# Mutating a nanobody against a Sphingobacterium helix-turn-helix protein

The target is an HTH cro/C1-type domain-containing protein from Sphingobacterium, and the sequence used may be just one domain of it. The binder is a nanobody (VHH), numbered sequentially along its chain. All structures and binding outcomes here are computed, not measured.

Target sequence: MKSQISTKDLRHLRSKLPHGSIKKIAEDLSLDQSTISKVLSGDFFNEAVIDAAIRIVEERNSKIENWKNRMSNL

Starting nanobody: QVQLVETGGGLVQAGGSLRLSCAASGRTISDAGVAWFRQAPGTEREFVALINTKGTTIYADSVKGRFVISRDNDKNMAYLQMNSLKSEDTAIYYCGAIGFRNESSGRFDGIEIYWGQGTQVTVSS

Modelled complex:
């Protein structure tokens, strides 16, 4: 589980996060933003932070795919 | 030094309901978020639900509309009401607490999640 998330994977995940994601995750999980940053840098392991970040990226990707599908049907 | 104990698991038929409890001791959870994760054999632990210190709830898509997370800070408890259970909900369910704060400074004194031992939920067809 933890061994499946490398620092390289975390850098990739962080690069995919929209602006404001760290603040949103901090608010949702009742943590501060520096804590979220430390987890996303690999300094600490927190599954809830990692899951929240992945879900933000997945939701954005799903929205983009939906928009593409809608545009192709015009 | 916080300890979490999950209870309420068991065998239930598909379409049925169970209520899981997460009892915390050693520290009050009023300053912490509480999350439920689950793990089925041969899979990675996956997020189920979270309730933050202000009562905001977040659910995985797979359980949204069927599961309800809640907390009772006075009893140092959190709960997961699971309705309309399906065979794919079969797993060991873990509660975890995150983000305990130091009362004097207001700073977090633990970033990693304190997990319980888990409780088995088995949904039969």
């Amino acid at each position: 589980m933890k061994s499946q998330i490398s620092t390289k994977d975390l850098r990739h995940l962080r690069s995919k996060l929209p602006h404001g994601s760290i603040k949103k995750i901090a608010e949702d999980l009742s943590l501060d933003q520096s804590t979220i940053s430390k987890v996303l840098s690999g300094d600490f392991f927190n599954e809830a932070v990692i899951d929240a970040a992945i879900r933000i990226v997945e939701e954005r990707n799903s929205k983009i795919e939906n928009w593409k599908n809608r545009m192709s049907n015009l | 030094q916080v300890q979490l104990v999950e209870t309420g698991g068991g065998l239930v038929q598909a379409g049925g309901s169970l209520r899981l409890s997460c009892a915390a001791s050693g520290r009050t959870i009023s300053d912490a978020g509480v999350a439920w994760f689950r793990q089925a054999p041969g899979t990675e632990r996956e997020f189920v639900a979270l309730i933050n210190t202000k009562g905001t709830t977040i659910y995985a898509d797979s359980v949204k509309g069927r599961f309800v997370i809640s907390r009772d800070n006075d009893k140092n408890m959190a709960y997961l009401q699971m309705n309309s259970l399906k065979s794919e909900d079969t797993a060991i369910y873990y509660c975890g607490a995150i983000g305990f704060r130091n009362e004097s400074s207001g700073r977090f004194d633990g970033i990693e999640i304190y997990w319980g031992q888990g409780t088995q939920v088995t949904v039969s067809s």

The starting design meets the target with two loops and part of its framework. In CDR2, Asn52 hydrogen-bonds to the backbone of target Glu27 and Asp28, Thr53 hydrogen-bonds to Ser30, and Leu50 and Ile58 rest on Leu29 and Asp28, respectively. In CDR3, Ile98 touches target Leu29, Phe108 covers Leu31 and Asp32, and residues 111 to 113 run along the stretch from Phe44 to Ala48. Framework Phe37 and Phe47 lie against the helix beginning at target Glu47, which forms a salt bridge with the binder's Arg45.

Each mutant is built on the best design so far and compared with it.

## Phe108Leu/Ile113Ser

In the models, Phe108Leu/Ile113Ser appears to compromise binding. These CDR3 mutations shrink the side chain covering target Leu31 and Asp32 and the one lying on Asn46, Glu47 and Ala48. The mutant has no reliable placement, and lost nonpolar surface at either site could be responsible.

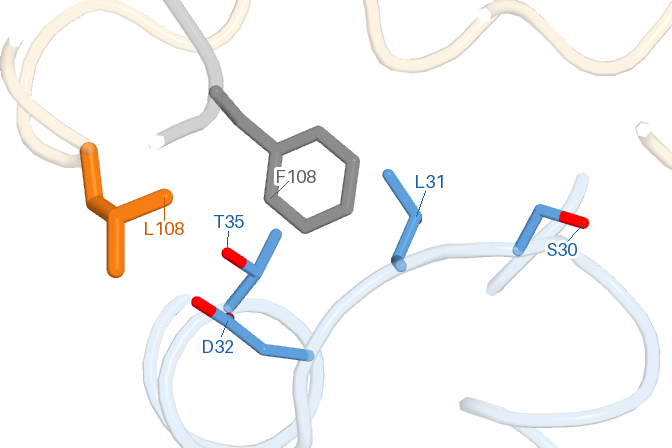
Phe108Leu, overlaid on the earlier pose near Leu31 and Asp32, with the old side chain gray, the new one orange and target residues blue. In every panel, a dashed line is a polar contact in that particular model; some don't hold up in repeat predictions, and the text doesn't count them.

## Asn52Ser/Ile113Leu

Carrying Asn52Ser/Ile113Leu, the binder is predicted to bind worse than the starting design. Serine may be too short for Asn52's hydrogen bonds to the target backbone, while leucine reshapes the contact with Asn46 to Ala48. With no dependable pose, the two effects cannot be separated.

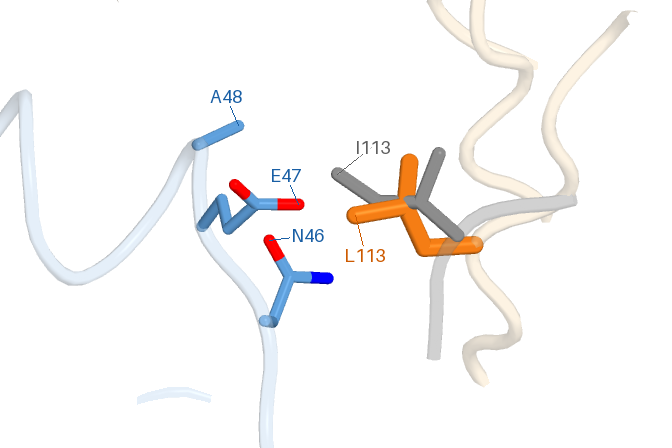
Ile113Leu, overlaid on the earlier pose beside target Asn46, Glu47 and Ala48.

## Asp109Ser

Predicted binding with Asp109Ser worsens. This CDR3 aspartate has no stable contact with the target, yet the serine mutant cannot be placed with confidence. The contacts do not explain the result.

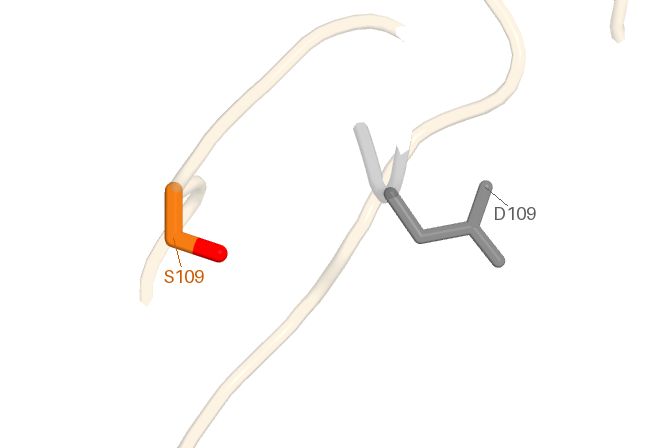
Asp109Ser, overlaid on the earlier pose, with no target residue near enough to draw.

## Ile113Leu

By computation, Ile113Leu alone appears to weaken binding, leaving the pose uncertain. Leucine matches isoleucine in size and hydrophobicity but branches one carbon farther from the backbone. The fit against target Asn46, Glu47 and Ala48 therefore seems to depend on shape.

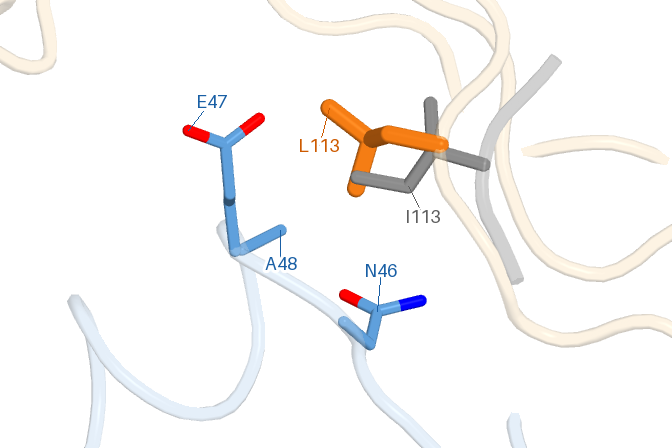
Ile113Leu beside target Asn46, Glu47 and Ala48.

## Ile113Glu

With Ile113Glu, the nanobody is expected to bind less well than the starting design, and no clear pose emerges. The mutation gives up isoleucine's nonpolar contact and would put a carboxylate near target Glu47, where repulsion may add to the cost.

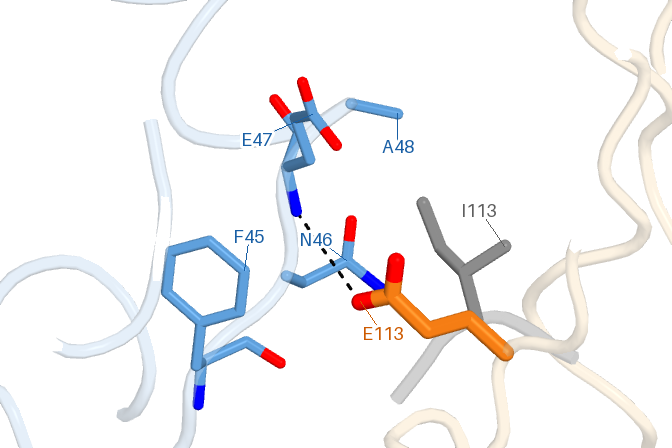
Ile113Glu with target residues Phe45 to Ala48.

## Thr53Glu/Ile113Thr

Modelled binding with Thr53Glu/Ile113Thr declines, and the placement is unreliable. Glutamate removes the CDR2 hydroxyl next to target Ser30. Threonine at 113 keeps isoleucine's branching but is smaller and more polar. Either change could account for the loss.

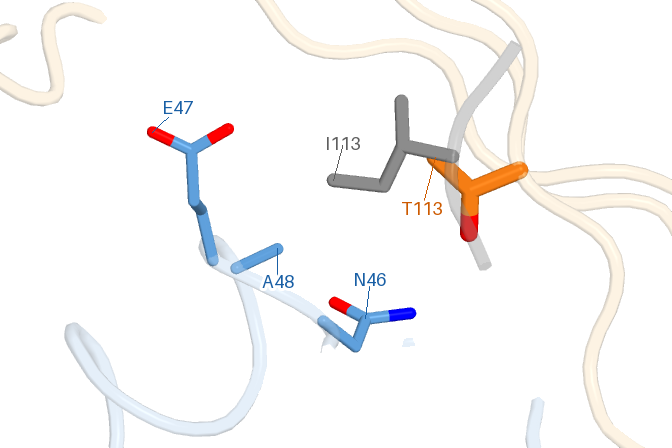
Ile113Thr, overlaid on the earlier pose near target Asn46, Glu47 and Ala48.

## Ile98Val/Ile113Trp

The calculations suggest that Ile98Val/Ile113Trp compromises binding. Valine trims the CDR3 side chain touching target Leu29, while tryptophan brings a broad ring system to Asn46, Glu47 and Ala48. A gap or crowding is plausible, but there is no trustworthy pose to distinguish them.

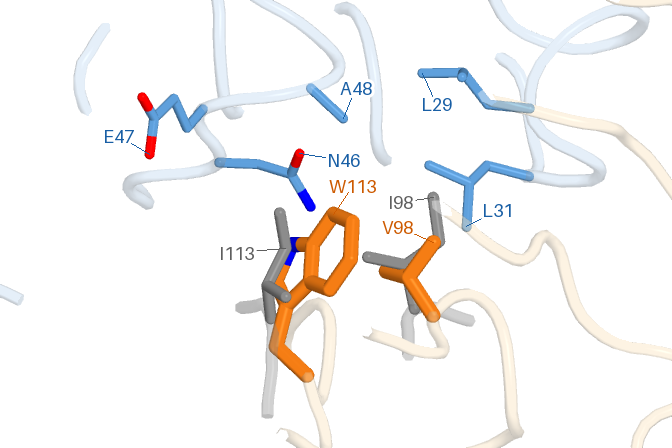
Ile98Val/Ile113Trp with target Leu29, Leu31 and Asn46 to Ala48.

## Ile98Val/Phe108Tyr

Carrying Ile98Val/Phe108Tyr, the binder is predicted to fall short of the starting design. Besides shortening the contact with target Leu29, this pair adds a hydroxyl to the ring over Leu31 and Asp32. Both changes are conservative, yet the complex cannot be modelled reliably, and neither can be singled out.

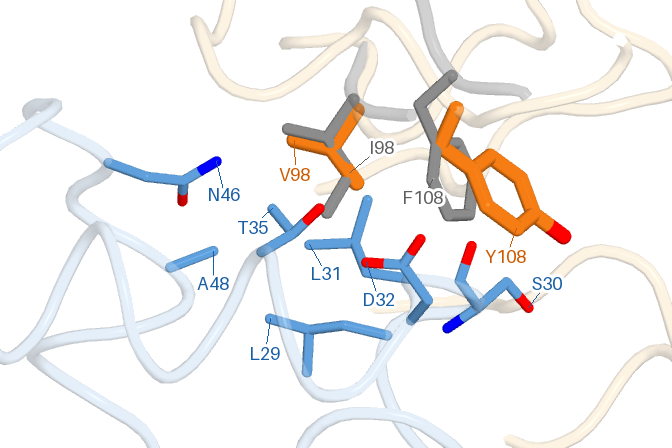
Ile98Val/Phe108Tyr, overlaid on the earlier pose, with target Leu29 to Asp32 among the residues drawn.

## Thr53Val

Computed binding with Thr53Val worsens, and the pose becomes doubtful. Binder Thr53 hydrogen-bonds to target Ser30 through both its backbone and its side chain. Valine has nearly the same shape with a methyl in place of the hydroxyl, which suggests that the side-chain bond matters.

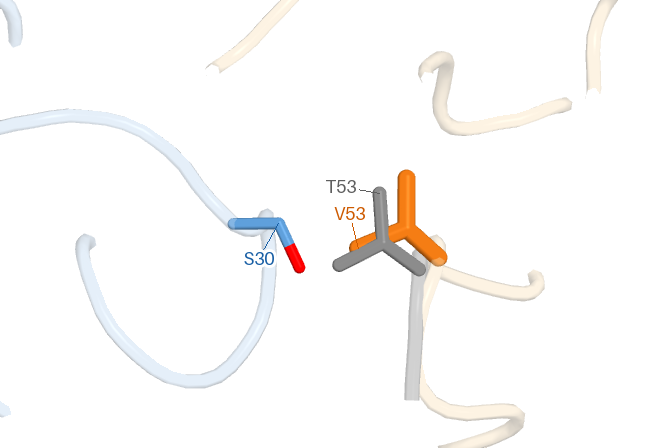
Thr53Val next to target Ser30.

## Gly33Ala/Ile111Ala

In the models, Gly33Ala/Ile111Ala appears to boost binding greatly. In CDR1, Gly33 has no lasting target contact, whereas alanine's methyl reaches Leu29. In CDR3, Ile111 lies on target Thr35 and Phe44. Alanine gives up Thr35, sits against Phe44 and Asn46, and keeps the backbone hydrogen bond to Asn46.

The gain could come from the added methyl, from CDR3 settling differently, or from both. The pair is carried forward as the best design so far.

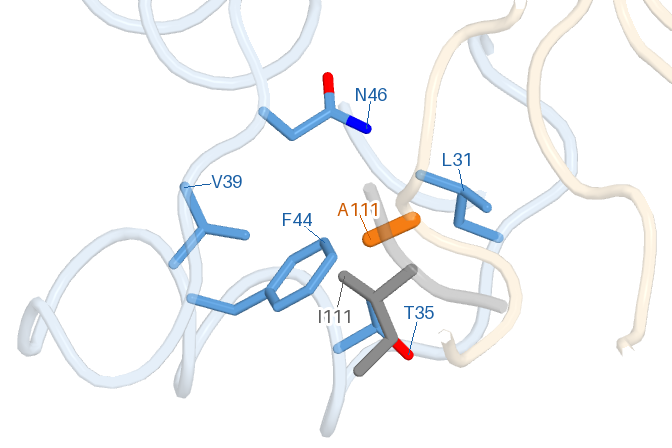
Ile111Ala among target Leu31, Thr35, Val39, Phe44 and Asn46.

## Ile58Ala/Gly110Asn

With Ile58Ala/Gly110Asn, the nanobody is predicted to bind far worse than the best design so far, and it has no convincing pose. Alanine removes most of the CDR2 side chain resting on target Asp28. Gly110 only grazes target Leu31, but glycine permits backbone bends that CDR3 may need. The loss could lie with either mutation.

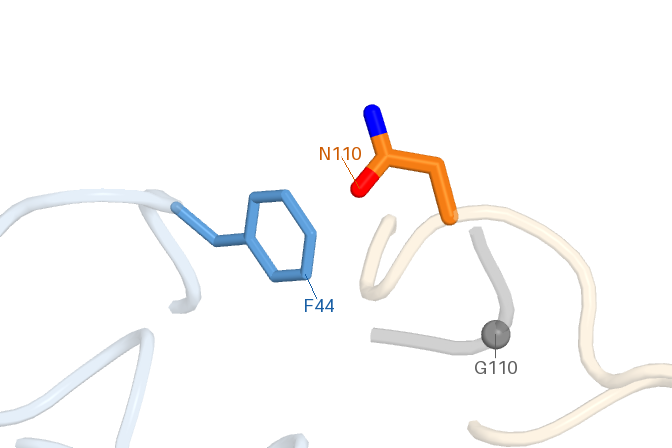
Gly110Asn near target Phe44.

## Asp109Ser/Glu112Ser

Predicted binding with Asp109Ser/Glu112Ser holds about level. Binder position 109 has no stable target contact with either side chain, and position 112 just brushes Asn46 before and after. These CDR3 acids seem dispensable here, although Asp109Ser alone fared worse in the starting design. The pair is not kept.

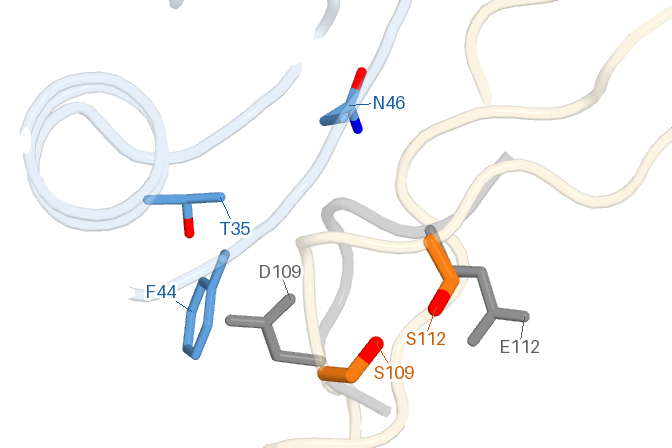
Asp109Ser/Glu112Ser with target Thr35, Phe44 and Asn46.

## Thr56Lys/Asp109Ser

By computation, Thr56Lys/Asp109Ser appears to improve binding. In CDR2, Thr56 makes no lasting contact, but the longer lysine forms a salt bridge with target Asp28, despite coming close to the like-charged Lys24. Ser109 again has no stable partner.

The salt bridge is the likelier explanation, though Thr56Lys is not tested alone. Both mutations join the best design so far.

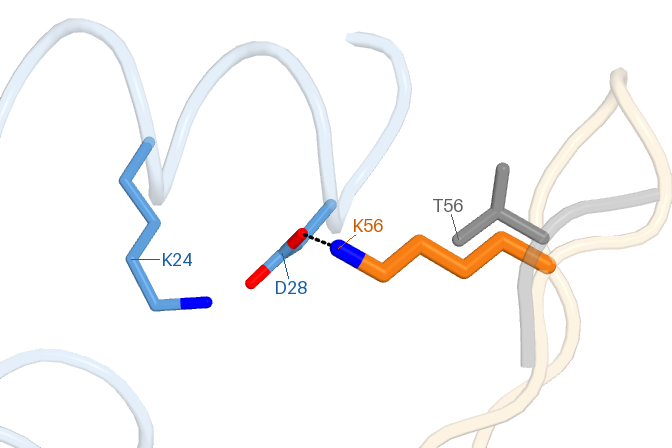
Thr56Lys with target Lys24 and Asp28.

## Ile113Met

Carrying Ile113Met, the binder is expected to bind worse than the best design so far. Methionine still touches target Asn46 and Ala48 but loses isoleucine's contact with Glu47. As with leucine, hydrophobicity alone seems insufficient, and a flexible, unbranched chain may fit this surface less snugly.

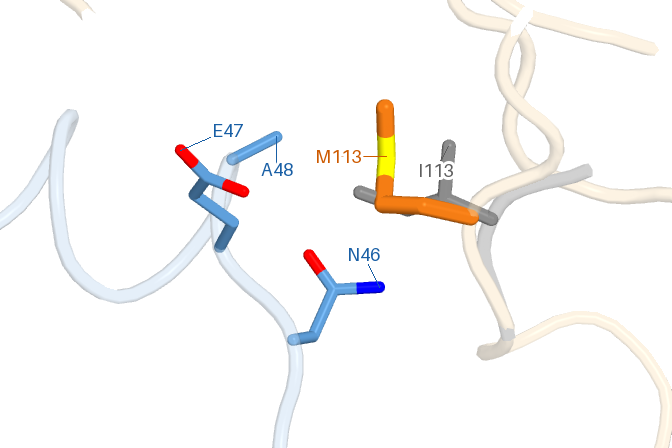
Ile113Met beside target Asn46, Glu47 and Ala48.

## Ala111His

Modelled binding with Ala111His is about unchanged. Like alanine, histidine lies against target Phe44 and keeps the backbone hydrogen bond to Asn46, although binder Phe108 loses its own contact with Phe44. Position 111 evidently has room for a ring, so small size is probably not a requirement. Alanine stays.

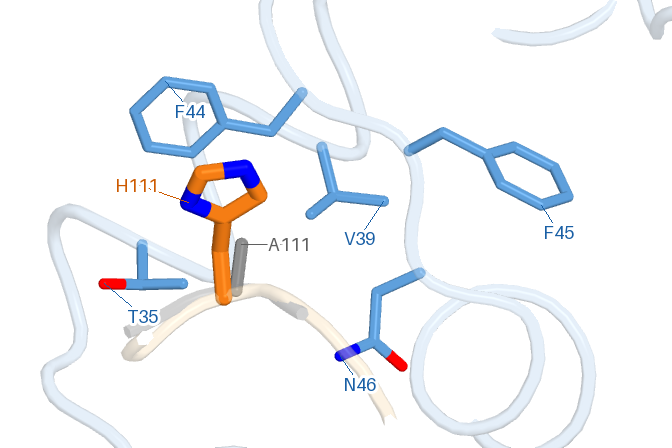
Ala111His among target Thr35, Val39 and Phe44 to Asn46.

## Asn52Leu

The calculations suggest that Asn52Leu severely compromises binding, with no credible pose remaining. In the best design so far, this CDR2 asparagine hydrogen-bonds to the backbone of target Glu27. Leucine is similar in size but cannot make that bond, and it may leave a polar backbone group covered without a partner.

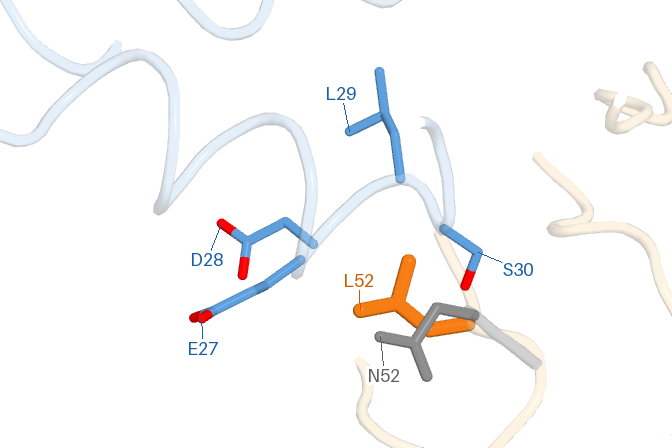
Asn52Leu, overlaid on the earlier pose beside target Glu27 to Ser30.

## Ile98Tyr

With Ile98Tyr, the nanobody is predicted to bind better than the best design so far. At this stage Ile98 touches only target Leu31. Tyrosine lies against both Leu29 and Leu31 and hydrogen-bonds to the Leu29 backbone, a good match for nonpolar side chains beside an accessible main chain.

Binder Ala33 loses its contact with Leu29, and Phe37 loses those with Ala48 and Asp51, but the new interactions appear to outweigh these losses. Tyr98 is carried forward.

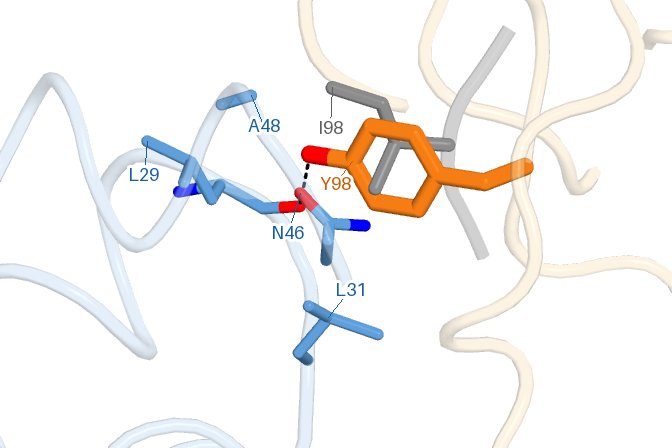
Ile98Tyr with target Leu29, Leu31, Asn46 and Ala48.

## Asp31Thr

Computed binding with Asp31Thr holds roughly steady. This CDR1 position has no stable target contact as either residue, which fits the neutral result. Binder Leu50 picks up a contact with target Leu29 to no evident benefit, and the mutation is not kept.

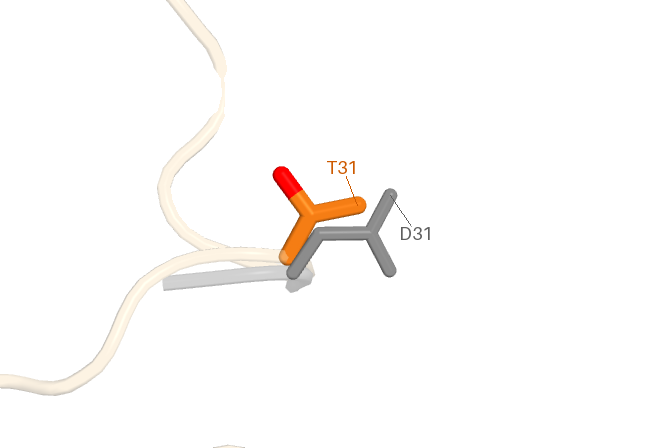
Asp31Thr, with no target residue near enough to draw.

## Ile113Arg

In the models, Ile113Arg appears to weaken binding sharply. Isoleucine now rests on target Asn46, and the arginine mutant cannot be positioned reliably. A positive charge might seem suited to nearby target Glu47, but that residue already pairs with binder Arg45. A long, charged side chain is probably a poor substitute for the compact nonpolar one.

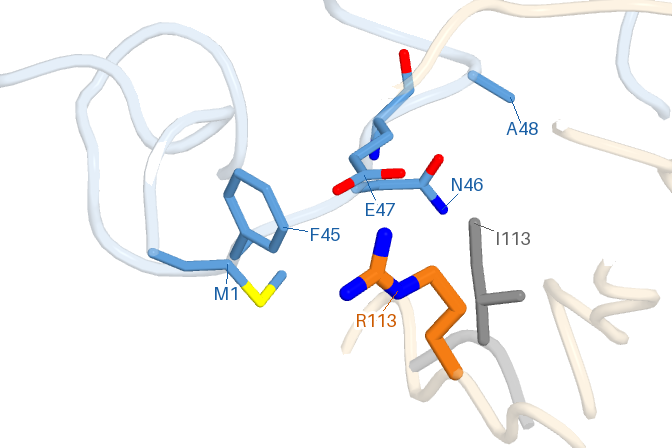
Ile113Arg with target Met1 and Phe45 to Ala48.

## The resulting design

The best design overall carries Gly33Ala/Thr56Lys/Ile98Tyr/Asp109Ser/Ile111Ala. It is predicted to bind far better than the starting nanobody, with a confidently modelled interface in which Ser109 now touches target Thr35.

Final nanobody: QVQLVETGGGLVQAGGSLRLSCAASGRTISDAAVAWFRQAPGTEREFVALINTKGKTIYADSVKGRFVISRDNDKNMAYLQMNSLKSEDTAIYYCGAYGFRNESSGRFSGAEIYWGQGTQVTVSS

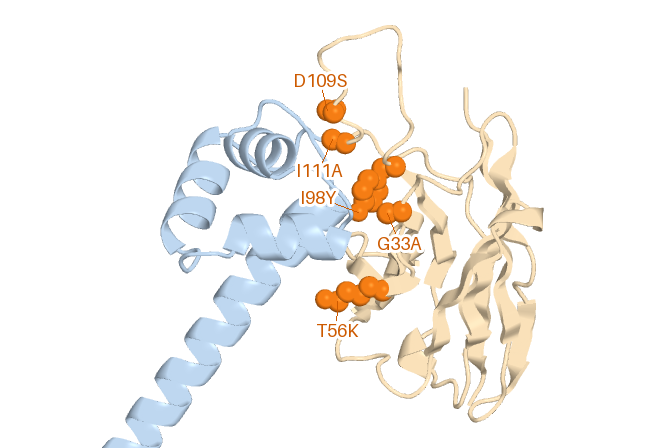
The whole final complex, with the target pale blue, the binder pale orange and the side chains that differ from the start as orange spheres.

## What this target wants from a binder

Along target Glu27 to Leu31, the predictions favor hydrogen bonds combined with close packing. They favor the binder's Asn52 amide for the Glu27 and Asp28 backbone, the Thr53 hydroxyl for Ser30, and Tyr98 for Leu29 and Leu31. Target Asp28 takes nonpolar contact from Ile58 and a salt bridge from Lys56, although neither is tested alone.

Along target Phe44 to Asp51, the models favor a backbone hydrogen bond from binder position 111 to Asn46, with alanine or histidine against Phe44. The alanines at 33 and 111 bring the largest predicted gain as a pair. Position 113 prefers isoleucine, while the unmutated framework supplies Arg45, Phe37 and Trp115 around target Glu47, and Phe47 against Asp51.

The predictions disfavor nonpolar replacements at binder positions 52 and 53, the Ile58Ala/Gly110Asn pair, and every mutant that replaces Ile113, even with a similar hydrophobic residue. Positions 31 and 112 look more tolerant, while the effect of changing 109 appears to depend on the rest of the design.